Design review of a minibinder against bacterial cytochrome c

Target, bacterial cytochrome c: MSKHFPITLSLLACTLLLGACSDAAKDTHPQQLVSQRVAIFKKMTQTLEPLGLVARGHKDYVKPVFVEGAQALKDLSGQPWAFFTADGNYPPTRAKPEAWSQAAEFKQAQDSYLANVDKLVAVAGSADLPSISAAVNDVEKSCKSCHQQFRNER

Starting binder, 67 residues: DPFLDALEDIIAALKKEAEKNQAEVRELLANSTSKKERKELEEILMELEMQEAVYDAQPSQVFQLRI

Structure prediction before any mutation:
Amino acid sequence: MSKHFPITLSLLACTLLLGACSDAAKDTHPQQLVSQRVAIFKKMTQTLEPLGLVARGHKDYVKPVFVEGAQALKDLSGQPWAFFTADGNYPPTRAKPEAWSQAAEFKQAQDSYLANVDKLVAVAGSADLPSISAAVNDVEKSCKSCHQQFRNER
Amino acid sequence: DPFLDALEDIIAALKKEAEKNQAEVRELLANSTSKKERKELEEILMELEMQEAVYDAQPSQVFQLRI
Repeated sequence: MSKHFPITLSLLACTLLLGACSDAAKDTHPQQLVSQRVAIFKKMTQTLEPLGLVARGHKDYVKPVFVEGAQALKDLSGQPWAFFTADGNYPPTRAKPEAWSQAAEFKQAQDSYLANVDKLVAVAGSADLPSISAAVNDVEKSCKSCHQQFRNER
Repeated sequence: DPFLDALEDIIAALKKEAEKNQAEVRELLANSTSKKERKELEEILMELEMQEAVYDAQPSQVFQLRI
């Protein structure tokens, strides 16, 4: 018989773990264009996510850490585009055909995102949380905007 | 997105509570000499660690919906 008062709640917490699981198809392209850009996008989202938690007050702002994160995001943000060559639209891509057929619009979405990342880097060291939060929000919205135009749903 | 913001807030609060509960159990383990008590505390701690792992993963799931 337990001598300890129940410390609290069981596993009744929201179980988002049961989301759709799918096996990623292997990238069999000689240059692995899809795999390479997916890996870069994954690093970009892993870098951006904690900055978003800071912007929303769920993680403390620590100036050197935040500045390093913003700079790391900038360093990554130019890298995926080289892997959207003409032969880069093949399974298991999630990119829509419009990323190639509407190349000017795709470039505009890239440039808008890159401009927002530059703005984030510019304010990252200011310790002005409203300005930092606005800059992170603009980066996140440009990710969503590009995804809505050029990325298939899972 | 107010829904995603609210969900993120709820997850953060649950994680903070789980961390607090883990700290209490770890302190009890550090001071316990009973084999039965230590086994019970270790089972509770394992459940709390599983719970925290869920809460650690959930912000990333919310973030994927945000972008």

The site includes target Thr45, Leu48, Glu49, Leu53, Arg56, Glu140, Cys143, Lys144 and His147 in helices, with His58 and Arg151 in loops. The binder's helix 1 lies against target Leu53, Arg56 and His58. Its helix 2 runs past target Leu9, Leu16 and Leu17 toward Glu49, and its C-terminal residue reaches His147.

All structures and binding effects described here are computed predictions, not measurements. Each round is made on, and compared with, the best design so far, called the template.

Round 1. The replacements p.Gln58Leu and p.Pro59Asn alter helix 2, where the glutamine packs against target Leu16 and the proline grazes target Glu49. Predicted affinity rises sharply, and this variant becomes the template. The binder shifts, with Leu58 resting on target Ala13 and Asn59 brushing target Glu49 and Leu53. Binder Val54 leaves target Leu17, and binder Gln61 loses its hydrogen bond to the target Leu16 backbone. The contacts hardly explain the gain. Removing proline, which cannot donate a backbone hydrogen bond, may steady the helix, but neither replacement can be credited alone.

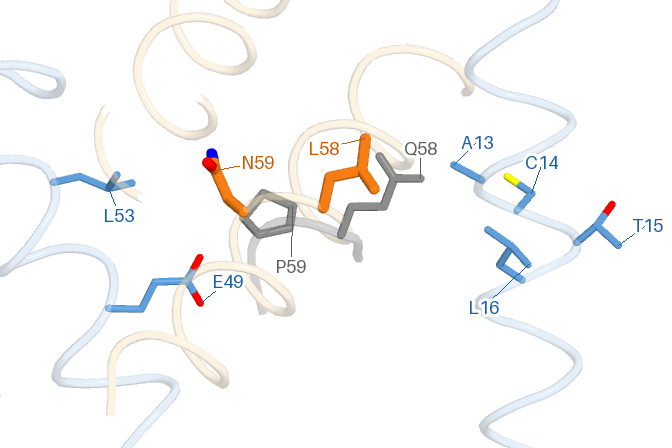
Binder p.Gln58Leu and p.Pro59Asn near target Ala13, Leu16, Glu49 and Leu53, with old side chains gray, new ones orange and target residues blue. Dashes in these pictures mark polar contacts in a single prediction; the text counts only contacts that most of the models share.

Round 2. In helix 1, p.Asp5Asn neutralizes a residue that only skims target Arg56. Predicted affinity is essentially unchanged, and the template stays. Asparagine makes the same faint contact, suggesting that the charge here contributes little.

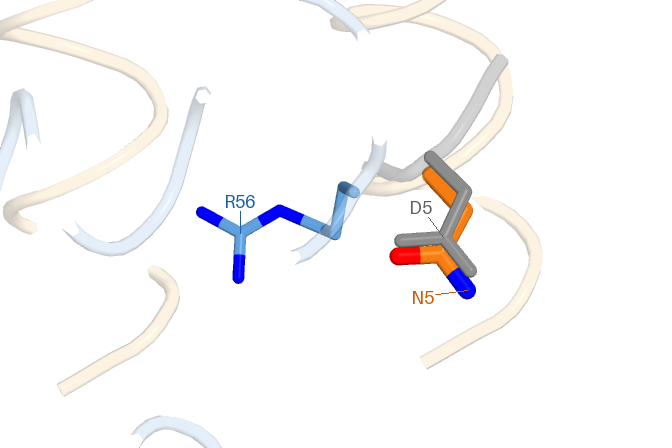
Binder p.Asp5Asn beside target Arg56.

Round 3. Next come p.Arg66Asp and p.Ile67Trp. The arginine, in helix 2, lies against target Arg56 despite their like charges. The terminal isoleucine nestles among target Thr45, Glu140, Cys143 and His147, and its backbone hydrogen-bonds to that histidine. Predicted affinity falls steeply, so the pair is dropped. No reliable binding arrangement emerges. Tryptophan may be too bulky for the isoleucine's niche, though the aspartate could also be responsible.

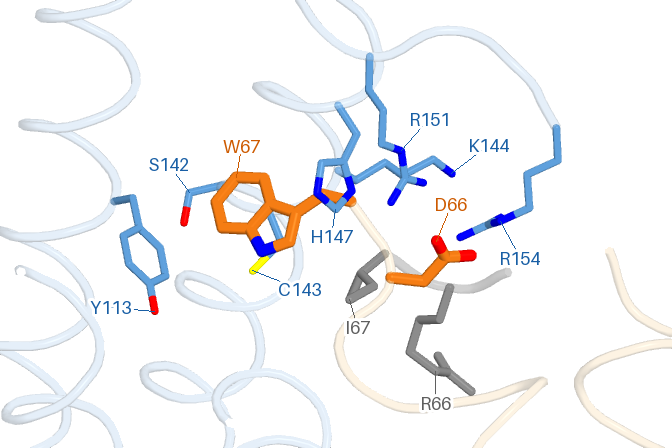
Binder p.Arg66Asp and p.Ile67Trp laid onto the template's pose, near target Cys143, Lys144, His147 and Arg151.

Round 4. With p.Phe63Tyr, a hydroxyl is added to the helix 2 ring that sits on target Thr45, Leu48, Glu49 and Glu140. Predicted affinity holds level, and the template is retained. Tyrosine keeps these neighbors and hydrogen-bonds to target Glu140, while binder Ile67 stops packing on target His147. The gain and loss may cancel.

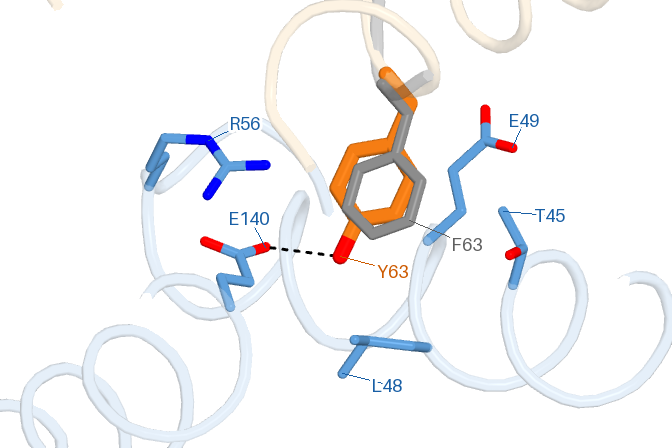
Binder p.Phe63Tyr among target Thr45, Leu48, Glu49 and Glu140.

Round 5. This round pairs p.Val54Met with p.Gln61Ala in helix 2. The valine now touches target Ala13, and the glutamine just reaches target Leu17. There is no appreciable change in predicted affinity, and neither is kept. Met54 finds target Phe5, while Ala61 has no lasting partner. These contacts with the target's N-terminal stretch appear interchangeable or dispensable.

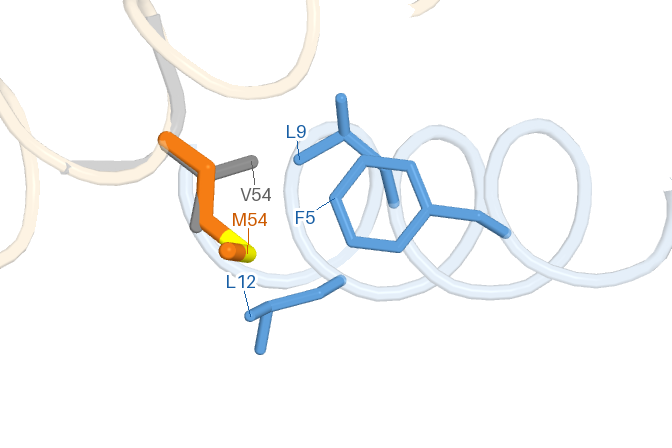
Binder p.Val54Met near target Phe5, Leu9 and Leu12, with the old binder laid onto the new pose.

Round 6. The replacements p.Gln64Arg and p.Arg66Glu affect a helix 2 glutamine hydrogen-bonded to target Thr45 and the arginine beside target Arg56. Predicted affinity falls, leaving the template in place. Arg64 only grazes target Thr45 and Arg151, and Glu66 brushes target Lys144 instead of pairing with Arg56. Binder Asn59 gains a hydrogen bond to target Glu49, but binder Ile67 loses its packing on target His147. That loss and the missing Thr45 bond may outweigh any relief of charge repulsion.

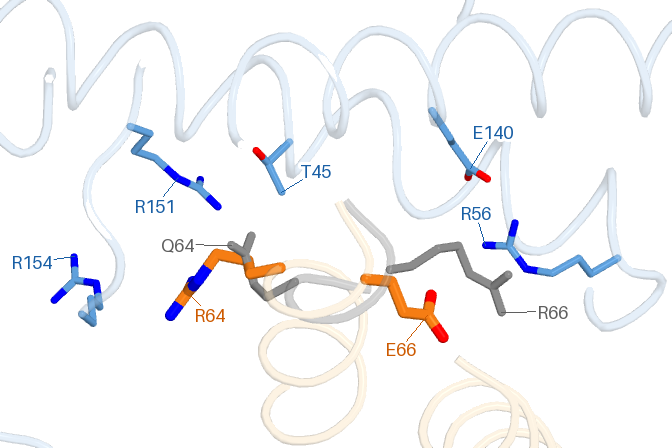
Binder p.Gln64Arg and p.Arg66Glu near target Thr45, Arg56, Glu140 and Arg151.

Round 7. In helix 2, p.Ser60Asn changes a residue that hydrogen-bonds to target Glu49 through both backbone and side chain. Predicted affinity barely moves, and serine stays. Asparagine preserves both interactions, so either small donor seems to suit the carboxylate.

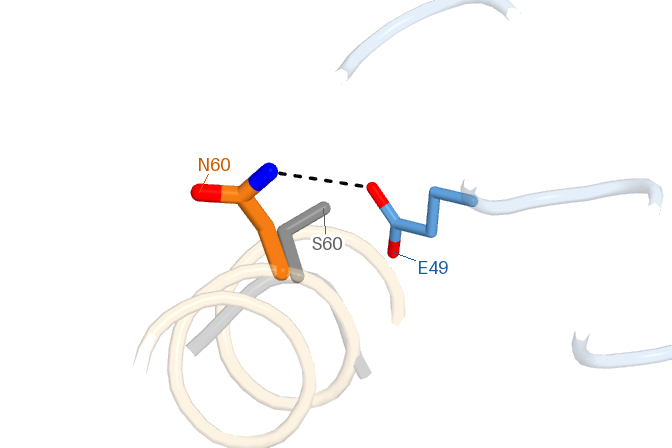
Binder p.Ser60Asn beside target Glu49.

Round 8. Here p.Val54Met accompanies p.Ile67Phe, changing the valine on target Ala13 and the isoleucine among target Thr45, Glu140, Cys143 and His147. The result is a large fall in predicted affinity, and both are discarded. Met54 packs on target Ser10 and Ala13. Phe67 lies on target Glu140, Cys143 and Lys144, with backbone bonds to His147 and Arg151, but no longer packs on Thr45 or His147. Binder Phe63 also loses target Glu140. Since Met54 was tolerated in round 5, a poorly fitting ring at 67 is the likelier cause.

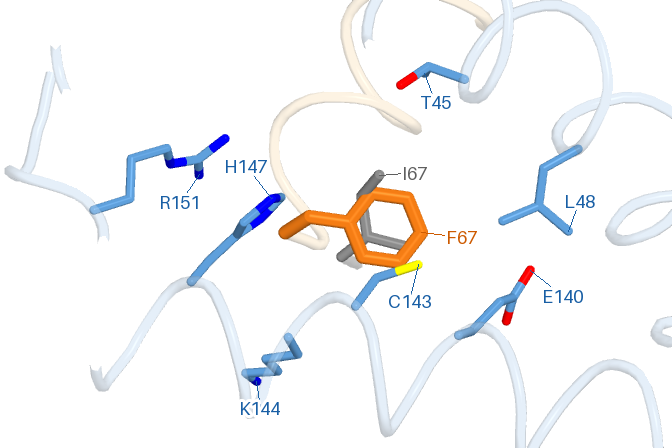
Binder p.Ile67Phe near target Thr45, Glu140, Cys143, Lys144, His147 and Arg151.

Round 9. The pair p.Glu8Leu and p.Phe63Met involves both helices. The glutamate forms a salt bridge with target Arg56 and packs on it, Leu53 and His58; the phenylalanine covers target Thr45, Leu48, Glu49 and Glu140. Predicted affinity falls a long way, and the template stands. The binder has no dependable placement, plausibly because it gives up a charge pair and a broad, rigid packing surface together.

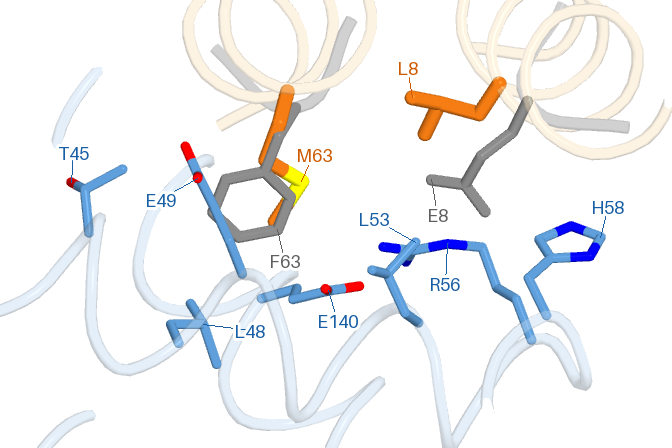
Binder p.Glu8Leu and p.Phe63Met with target Thr45, Leu48, Glu49, Leu53, Arg56, His58 and Glu140.

Round 10. At the end of helix 2, p.Leu65Gln changes a residue with no regular target partner, and p.Arg66Trp changes the one lying on target Arg56. A fall in predicted affinity rules out the pair. Gln65 remains uninvolved, while Trp66 settles on target Glu140 and Lys144. Binder Asn59 bonds to target Glu49, but binder Ile67 loses target Glu140. The tryptophan may compete with its neighbor for that surface, although its effect is not isolated.

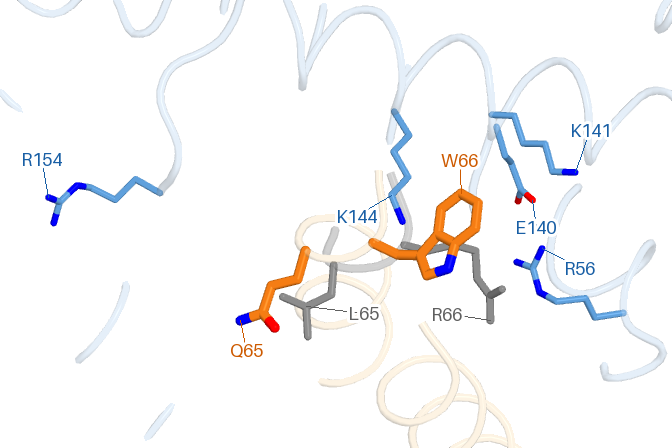
Binder p.Leu65Gln and p.Arg66Trp near target Arg56, Glu140 and Lys144.

Round 11. The replacements p.Asp5Tyr and p.Ile67Phe put rings in place of the aspartate skimming target Arg56 and the isoleucine between target Thr45 and His147. Predicted affinity falls heavily, and neither is carried forward. Tyr5 packs on target Arg56 as binder Arg66 leaves it, and binder Asn59 bonds to target Glu49. Phe67 again makes backbone bonds to target His147 and Arg151 without packing on Thr45 or His147, and binder Phe63 again loses target Glu140. The repeated pattern suggests that the ring at 67 disturbs packing in a way extra hydrogen bonds cannot repay.

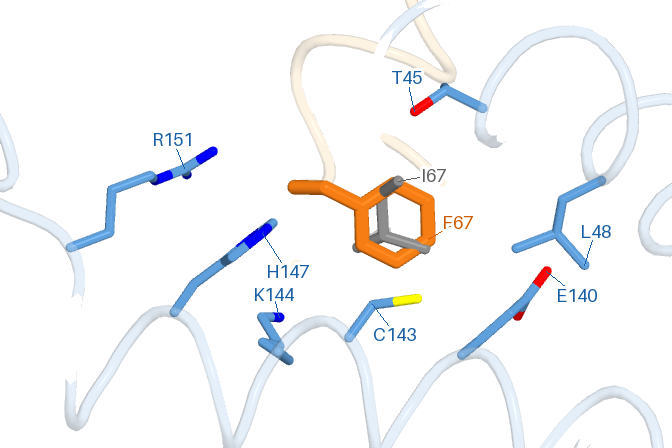
Binder p.Ile67Phe with target Thr45, Leu48, Glu140, Cys143, His147 and Arg151.

Round 12. Here p.Glu8Lys reverses the charge paired with target Arg56, and p.Leu65Ile changes a residue without a steady target contact. Predicted affinity falls markedly, so the template is unchanged. The complex cannot be modelled with confidence. Repulsion between the lysine and target Arg56 is the probable cause, though the isoleucine is not tested separately.

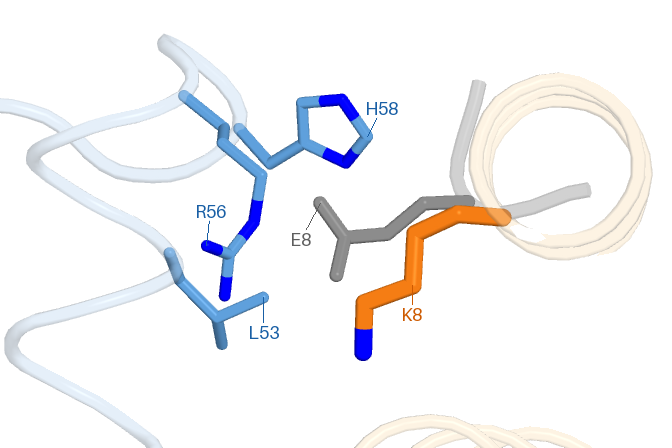
Binder p.Glu8Lys near target Leu53, Arg56 and His58.

Round 13. On its own, p.Glu8Leu removes the carboxylate that meets target Arg56 beside Leu53 and His58. Predicted affinity falls, and glutamate is retained. Leucine barely reaches target Arg56 and His58. Binder Arg66 leaves target Arg56 for a salt bridge with Glu140, and binder Asn59 bonds to target Glu49, while binder Ile67 stops packing on target His147. This isolates the value of Glu8, probably as a partner for the arginine. The deeper fall in round 9 suggests that Met63 carries its own cost.

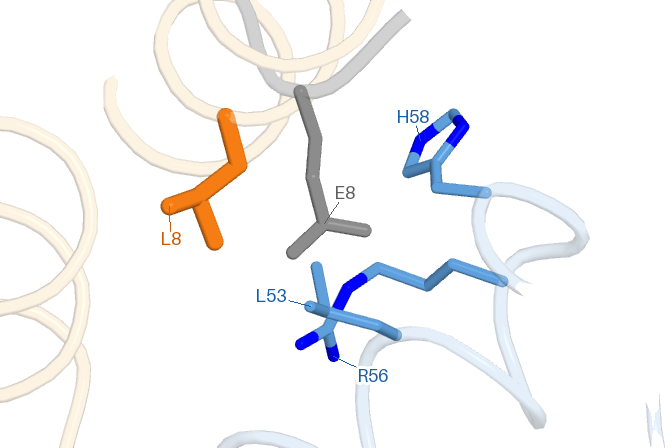
Binder p.Glu8Leu near target Leu53, Arg56 and His58.

Round 14. In helix 2, p.Asn59Leu changes a residue in light contact with target Glu49 and Leu53. Predicted affinity rises, making this variant the template. Leucine merely grazes target Glu49, so contacts do not account for the improvement. Leucine favors helices more than asparagine, which favors them more than proline, so a steadier helix would fit both this round and round 1.

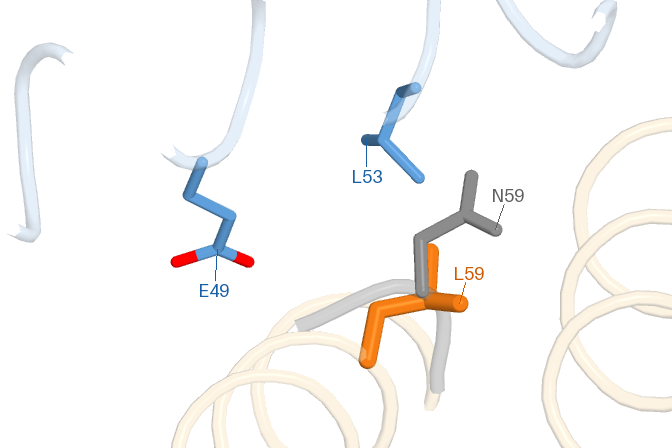
Binder p.Asn59Leu near target Glu49 and Leu53.

Round 15. The replacements p.Ile44Thr and p.Leu65Met involve helix 2 residues that have no sustained contact with the target. Predicted affinity stays about the same, and neither is adopted. The pose shifts, but both positions remain unengaged, which probably explains the tolerance.

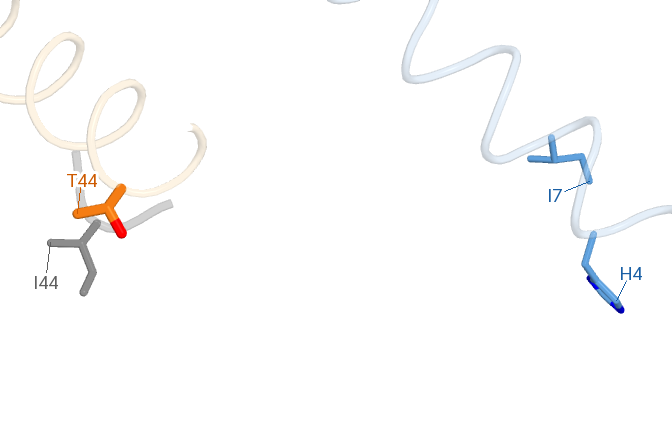
Binder p.Ile44Thr with target His4 and Ile7.

Round 16. This round combines p.Asp5Trp, at the edge of target Arg56, with p.Tyr55Ile, at a helix 2 position lacking a steady target partner. Predicted affinity falls, and the template remains. Trp5 packs on target Arg56 and Ile55 on target Leu9, while binder Lys16 and Leu59 gain target His58 and Leu53, respectively. However, binder Arg66 trades target Arg56 for a salt bridge with Glu140, and binder Ile67 loses target Thr45 and Glu140. The added packing apparently does not make up for a loosened C-terminus.

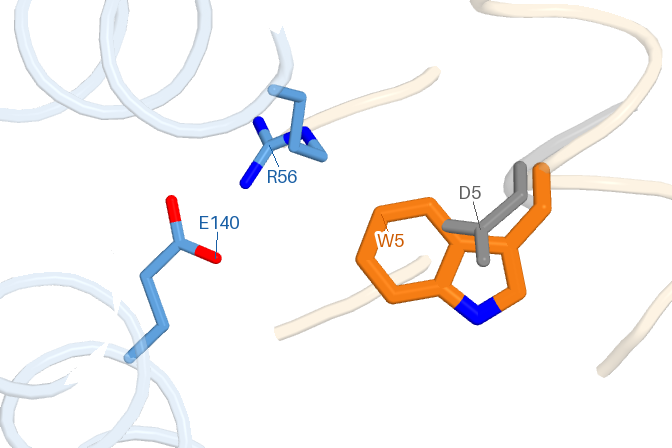
Binder p.Asp5Trp with target Arg56 and Glu140.

Round 17. In helix 2, p.Glu47Met changes a residue with no consistent target contact, and p.Gln51Phe one that now brushes target Ser10. Predicted affinity shows no real change, so both are set aside. Met47 finds no partner, and Phe51 packs on target Pro6 and Ser10. More hydrophobic contact along this stretch seems to be worth little.

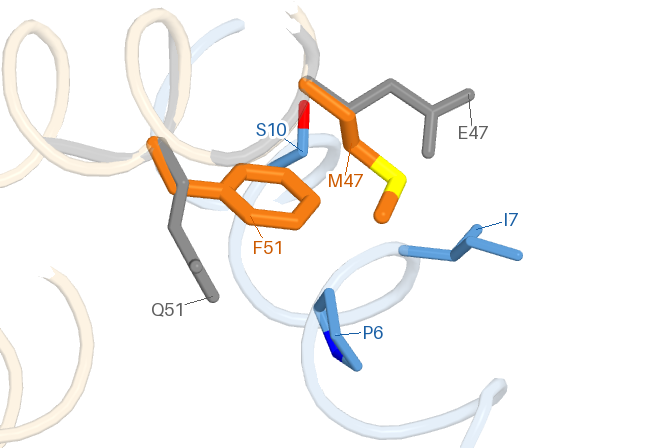
Binder p.Glu47Met and p.Gln51Phe near target Pro6, Ile7 and Ser10, with the old binder laid onto the new pose.

Round 18. The pair p.Ile44Thr and p.Gln51Glu revisits the unengaged isoleucine and the glutamine near target Ser10. Predicted affinity is steady, as is the template. Thr44 stays clear of the target, and Glu51 only skims target Leu9. Position 51 appears too peripheral for its charge to matter.

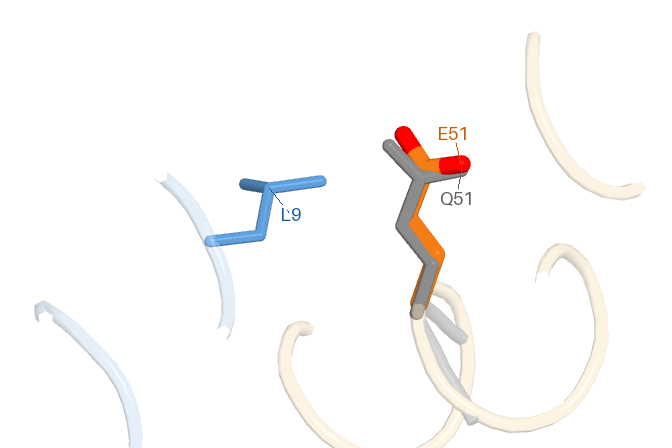
Binder p.Gln51Glu near target Leu9, with the old binder laid onto the new pose.

Round 19. The replacements p.Ala12Thr and p.Ile67Asn change the helix 1 alanine resting on target His58 and the isoleucine among target Thr45, Glu140, Cys143 and His147. Predicted affinity falls sharply, and both are rejected. Thr12 still meets target His58. Asn67 keeps the backbone bond to target His147 but packs only on Glu140. The pose shifts, and binder Ser60 loses its backbone bond to target Glu49. A polar side chain probably cannot replace isoleucine's hydrophobic packing, though threonine may contribute to the fall.

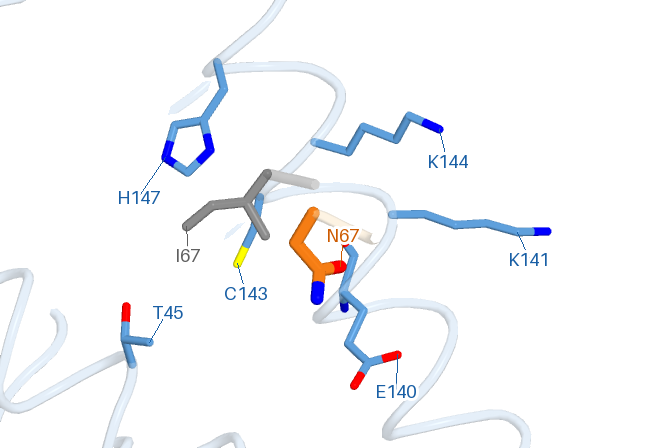
Binder p.Ile67Asn near target Thr45, Glu140, Cys143 and His147.

The best design overall is the round 14 template: DPFLDALEDIIAALKKEAEKNQAEVRELLANSTSKKERKELEEILMELEMQEAVYDALLSQVFQLRI

It differs from the start by p.Gln58Leu and p.Pro59Leu. Its predicted affinity is far higher, and its interface is modelled with confidence.

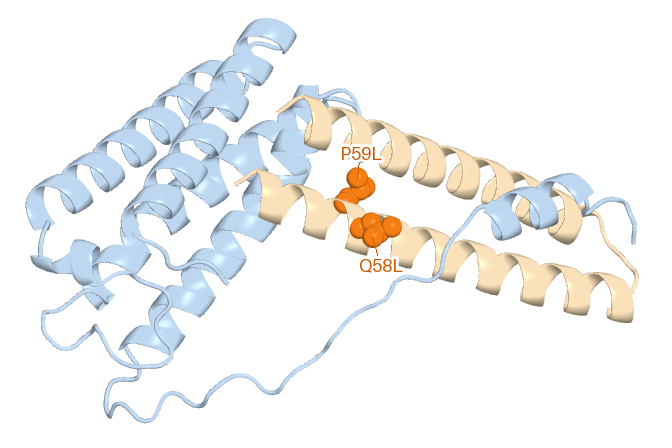
The whole final complex, with the target pale blue, the binder pale orange and side chains that differ from the start as orange spheres.

The predictions favor a binder with glutamate at position 8 facing target Arg56, while Asp9 and Ala12 meet target His58. On helix 2, they favor a small hydrogen-bond donor at 60, serine or asparagine, for target Glu49, and phenylalanine or tyrosine at 63 over target Thr45, Leu48, Glu49 and Glu140. Leucine is preferred at 59, perhaps for helix stability, and Leu58 belongs to the favored design without having been tested alone. At 67, the preference is for a compact, branched hydrophobe, isoleucine, packed among target Thr45, Glu140, Cys143 and His147.

The predictions argue against a hydrophobic or positive residue at binder position 8, and against aromatic residues or asparagine at 67. Binder Arg66 is best left alone despite its like-charged neighbor, although it and Ile67 were only ever replaced alongside other residues. Large rings at binder position 5 appear only in variants with lower predicted affinity, and extra packing on the target's N-terminal stretch shows no clear benefit.